# Editing a nanobody against Bacillus subtilis CapC

The starting design is a 126-residue nanobody modelled against CapC, a PGA biosynthesis protein from Bacillus subtilis. All structures and outcomes here are computed predictions, not measurements, and real binding may differ.

Target sequence: MFGSDLYIALILGVLLSLIFAEKTGIVPAGLVVPGYLGLVFNQPVFILLVLLVSLLTYVIVKYGLSKFMILYGRRKFAAMLITGIVLKIAFDFLYPIVPFEIAEFRGIGIIVPGLIANTIQKQGLTITFGSTLLLSGATFAIMFVYYLI

Starting nanobody: QVQLVESGGGLVQPGGSLRLSCAASGFTFESPYPLAMGWFRQAPGQGLEAVAAIYIKHGITYYADSVKGRFTISRDNSKNTLYLQMNSLRAEDTAVYYCAATNNLVLSSPHLYDYWGQGTLVTVSS

Residues are numbered sequentially along each chain, not by an antibody scheme.

Binder Leu35 in CDR1 and Leu105 in CDR3 cover a hydrophobic helical face that includes target Phe140, Phe144 and Tyr147. Binder Ala50, Ala53, Tyr62, Leu107 and Ser108 gather around target Phe2. Hydrogen bonds link binder Tyr62 to target Asp5, binder Asn104 to target Asn42 and Gln43, and binder Ser108 to target Glu104.

Each variant is built on, and compared with, the best design so far, called the baseline.

## Y62Q

If Y62Q is made in CDR2, binding is predicted to be better. Like the tyrosine, glutamine touches target Met1 and Phe2 and hydrogen-bonds to Asp5, but it no longer presses against that aspartate. Binder Ala64 also reaches target Phe2. A slimmer polar side chain may supply the bond with less crowding. Y62Q enters the baseline.

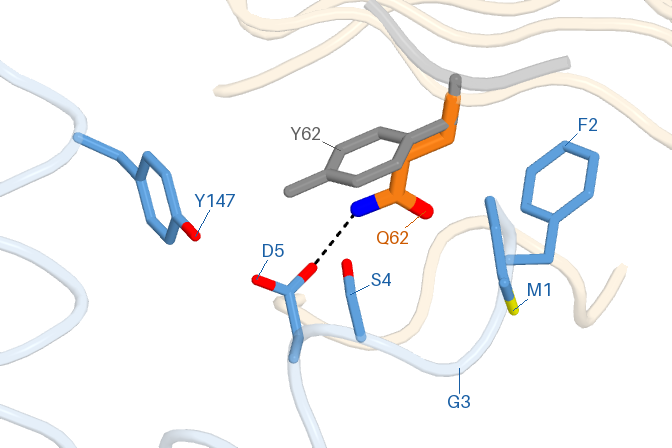
Y62Q, with the old side chain in gray, the new one in orange, and target residues including Met1, Phe2 and Asp5 in blue. Only one of the repeated predictions is pictured each time, with dashes for its possible hydrogen bonds; the discussion ignores those that don't recur across predictions.

## Y33M

Y33M in CDR1 is expected to be binding-neutral. The tyrosine has no lasting target contact, whereas methionine reaches target Phe144. Other contacts form too, but binder His58 loses its hydrogen bond to target Tyr146, so the changes may cancel. The baseline keeps Tyr33.

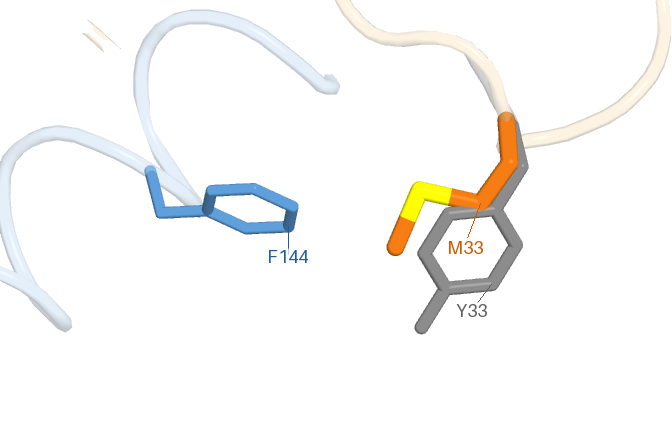
Y33M beside target Phe144.

## L35W

For L35W in CDR1, the predicted call is reduced binding. Leucine rests against target Phe144, Tyr147 and Leu148. Tryptophan adds target Asn42 and Phe140 but gives up Tyr147, and binder Tyr55 loses its hold on target Asp5. The large ring probably shifts the neighbouring CDR2 loop. Leu35 stays.

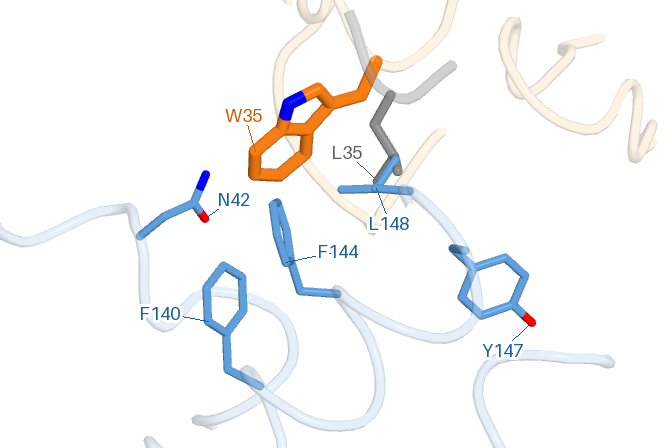
L35W with target Asn42, Phe140, Phe144, Tyr147 and Leu148.

## L105F and S108G

The paired CDR3 change, L105F with S108G, is neutral for modelled binding. Phenylalanine retains the leucine's contacts with target Leu39, Phe140, Met143 and Tyr147 and adds Phe144. Glycine only grazes target Phe2, where serine sits snugly. The helical face seems to accept either hydrophobic residue, although one edit could be masking the other. Neither is kept.

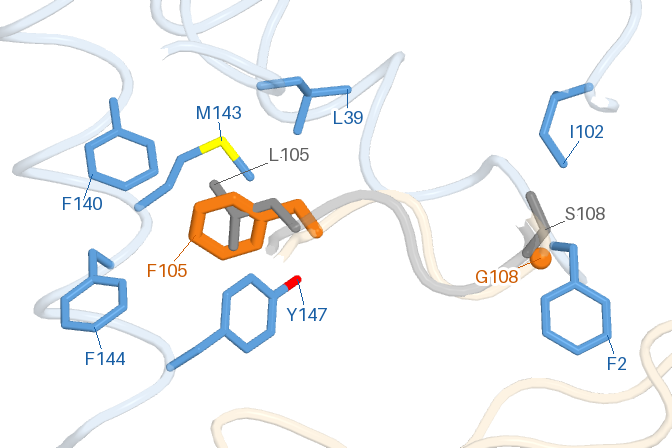
L105F and S108G with target residues including Phe2, Leu39, Phe140 and Phe144.

## A53Y

Against the baseline, the A53Y variant loses heavily on predicted affinity. In CDR2, alanine lies against target Phe2. Tyrosine keeps that contact and adds a hydrogen bond to target Asp5, yet binder Lys57 leaves target Leu148 and binder His58 rearranges. The likely reading is that this spot has room only for a small side chain, and an extra bond cannot pay for the bulk. Ala53 stays.

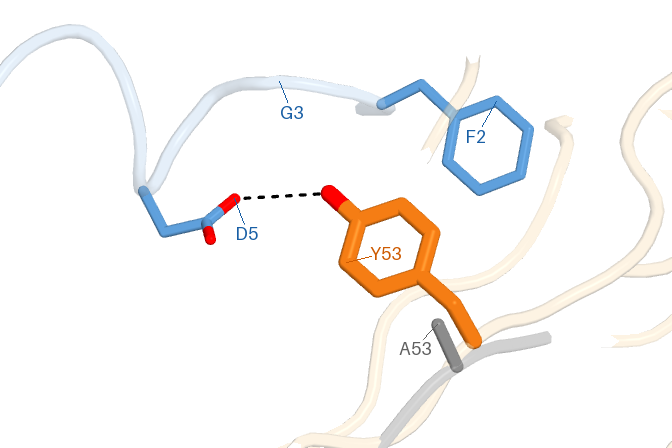
A53Y with target Phe2, Gly3 and Asp5.

## I60Y and N103L

For the binder carrying I60Y and N103L, computed association is on par with the baseline. In CDR2, position 60 trades a nonpolar contact with target Tyr147 for a hydrogen bond to Ser4. In CDR3, position 103 loses its backbone hydrogen bond to target Asn42, and the leucine merely brushes Asn42 and Phe144. These exchanges bring no apparent net benefit, and neither edit is carried forward.

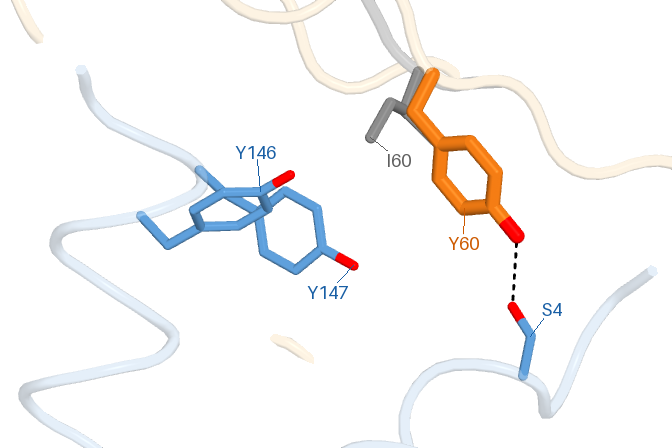
I60Y with target Ser4, Tyr146 and Tyr147.

## S31T

If S31T is made in CDR1, binding is expected to be comparable. Neither serine nor threonine makes a consistent target contact, which fits the outcome, although contacts shift around the target's C-terminus. The baseline is unchanged.

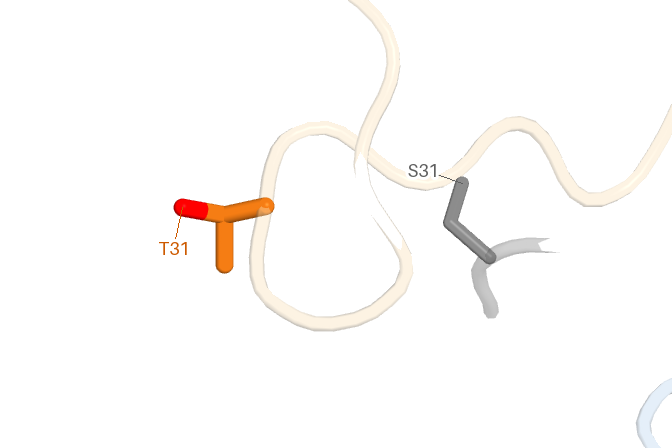
S31T, with the old binder laid onto the new pose and no target residue close enough to draw.

## I56V and H58K

Together, the CDR2 edits I56V and H58K are a predicted gain for binding. Position 56 has no stable target contact before or after. At position 58, lysine lies against target Tyr146 and Tyr147 as histidine does, but lacks its hydrogen bond to Tyr146. Lysine's long, positively charged side chain can suit aromatic rings, but the contacts do not explain the gain, and neither edit can be credited alone. Both enter the baseline.

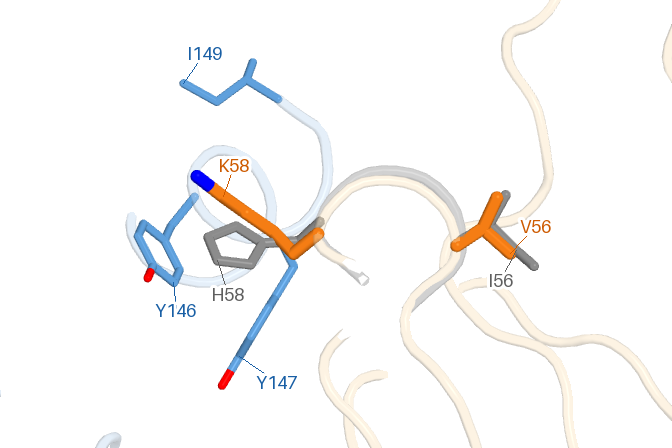
H58K and I56V with target Tyr146, Tyr147 and Ile149.

## K57W

With K57W in CDR2, the prediction is essentially unchanged binding. Lysine and tryptophan both lean on target Leu148, and the larger ring finds no further partner. Extra hydrophobic surface seems to offer little here, so Lys57 stays.

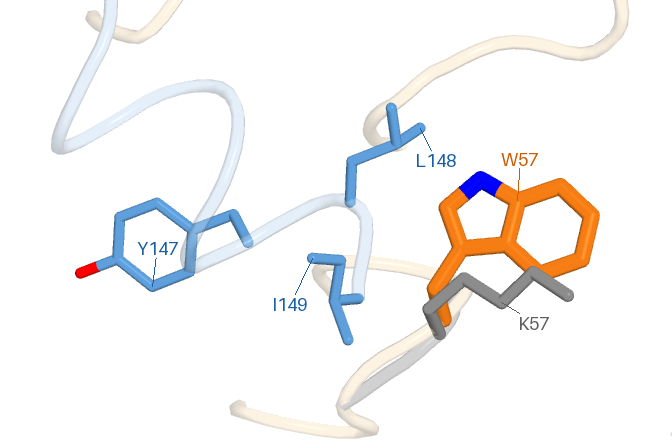
K57W with target Tyr147, Leu148 and Ile149.

## L112W

The L112W change in CDR3 hurts modelled binding. Leucine touches target Gln43. Tryptophan also spreads over target Val40, Phe46, Pro99 and Glu101, hydrogen-bonding to the last, while binder Leu35 loses target Leu148. Accommodating the ring may disturb the fit elsewhere, though the contacts give no clear cause. Leu112 stays.

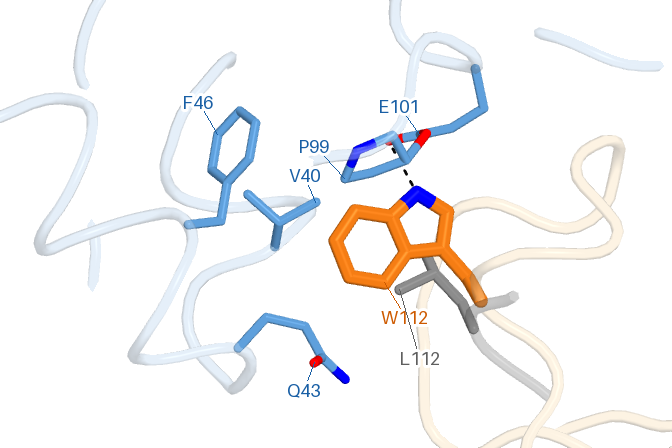
L112W with target Val40, Gln43, Phe46, Pro99 and Glu101.

## S31G and Y55R

Against the baseline, the variant with S31G and Y55R wins on predicted affinity. Position 31 in CDR1 still has no regular partner. In CDR2, arginine replaces the tyrosine's hydrogen bond to target Asp5 with a salt bridge and remains against target Tyr147. Binder Gln62 and Tyr63 gain hydrogen bonds to the target backbone at Gly3 and Met1, respectively. Charge pairing is a plausible reason, but Y55R is not tested apart from S31G. Both enter the baseline.

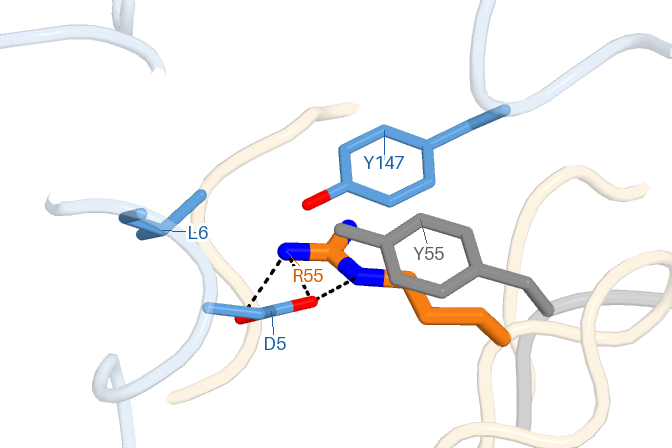
Y55R with target Asp5, Leu6 and Tyr147.

## R55K and S108D

For the binder carrying R55K and S108D, computed association is strongly disfavored relative to the baseline. Lysine preserves the arginine's salt bridge to target Asp5 and its contact with Tyr147. In CDR3, serine hydrogen-bonds to target Glu104, whereas aspartate puts a negative charge beside that acidic residue. Repulsion is the likelier explanation, although a cost from R55K cannot be excluded. Neither edit is kept.

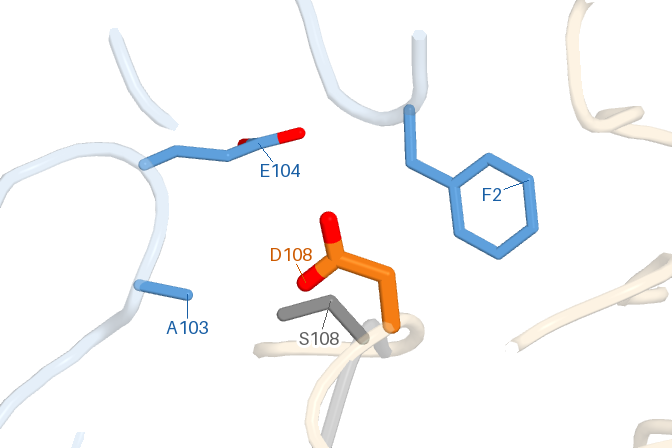
S108D with target Phe2, Ala103 and Glu104.

## P32N and Q62Y

If P32N and Q62Y are made, binding is predicted to be poorer. Position 32 in CDR1 only skims target Leu148 either way. Restoring tyrosine at position 62 keeps the hydrogen bond to target Asp5 but drops the one to the Gly3 backbone. The ring again presses on target Asp5, and binder Arg55 loses its salt bridge. This agrees with the crowding inferred from Y62Q, though P32N may contribute. The baseline stands.

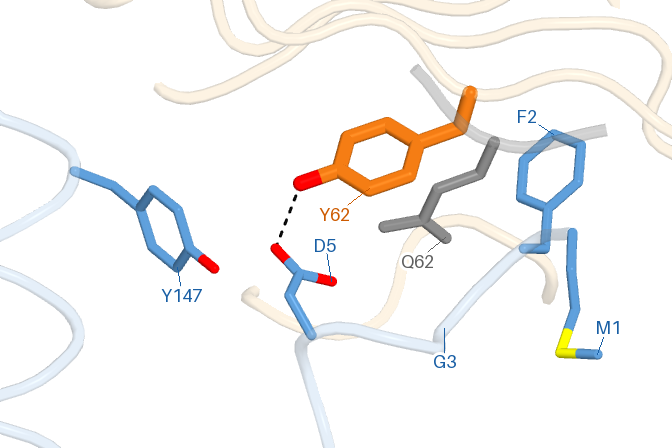
Q62Y with target residues including Phe2, Gly3 and Asp5.

## L107V and S108F

The CDR3 pair L107V and S108F is a slight loss for modelled binding. Both original residues touch target Phe2, and neither replacement does. Their backbones hydrogen-bond to target Glu104, against which the phenylalanine also rests. Binder Ala50 and Ala53 lose target Phe2 as well. New hydrogen bonds from binder Gln62 to target Ser4 and Glu104 may partly offset the looser enclosure. Neither edit is kept.

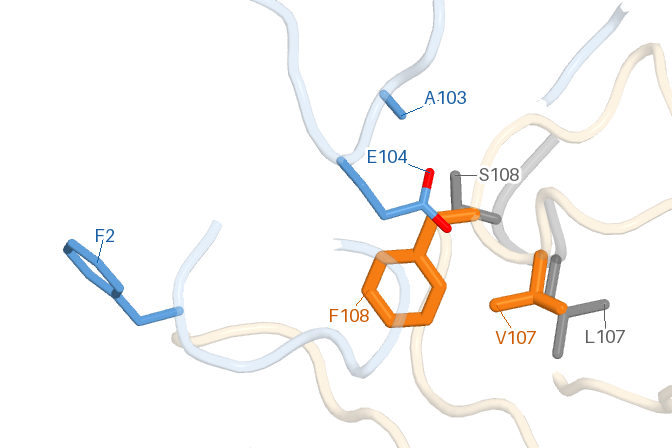
S108F and L107V with target Phe2, Ala103 and Glu104.

## The resulting design

The best design carries S31G, Y55R, I56V, H58K and Y62Q. It is predicted to bind far better than the start, and its interface is modelled with confidence.

Final nanobody: QVQLVESGGGLVQPGGSLRLSCAASGFTFEGPYPLAMGWFRQAPGQGLEAVAAIRVKKGITQYADSVKGRFTISRDNSKNTLYLQMNSLRAEDTAVYYCAATNNLVLSSPHLYDYWGQGTLVTVSS

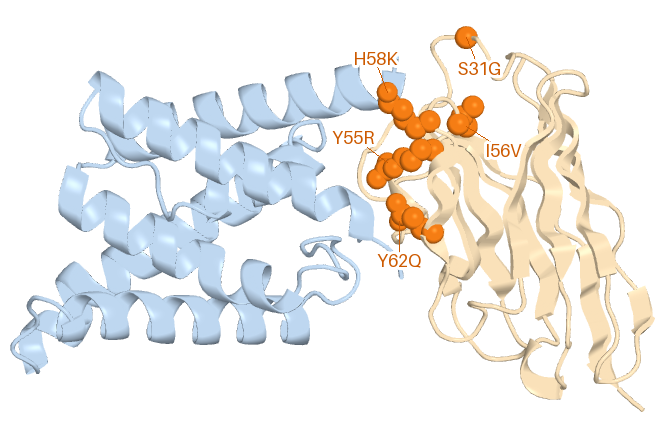
The whole final complex, with the target in pale blue, the binder in pale orange and the side chains that differ from the start as orange spheres.

## What CapC wants from a binder

The predictions favor two hydrophobic anchors. Target Phe2 is enclosed by the binder's small Ala50, Ala53 and Ser108, together with Leu107 and Gln62. The target's helical face takes binder Leu35 and Leu105, with Lys57 and Lys58 along its end.

Around these anchors, the predictions favor matched polar groups. Target Asp5 appears best served by a slim glutamine at binder position 62, the only gain isolated by a single edit, and a positive arginine at position 55. A neutral hydrogen-bond donor at binder position 108 suits target Glu104, while binder Asn104 holds target Asn42 and Gln43.

They disfavor large aromatics at binder positions 35, 112 and especially 53, even when these add contacts. Paired edits also argue against placing a negative charge beside target Glu104 and, more mildly, against loosening the enclosure of target Phe2.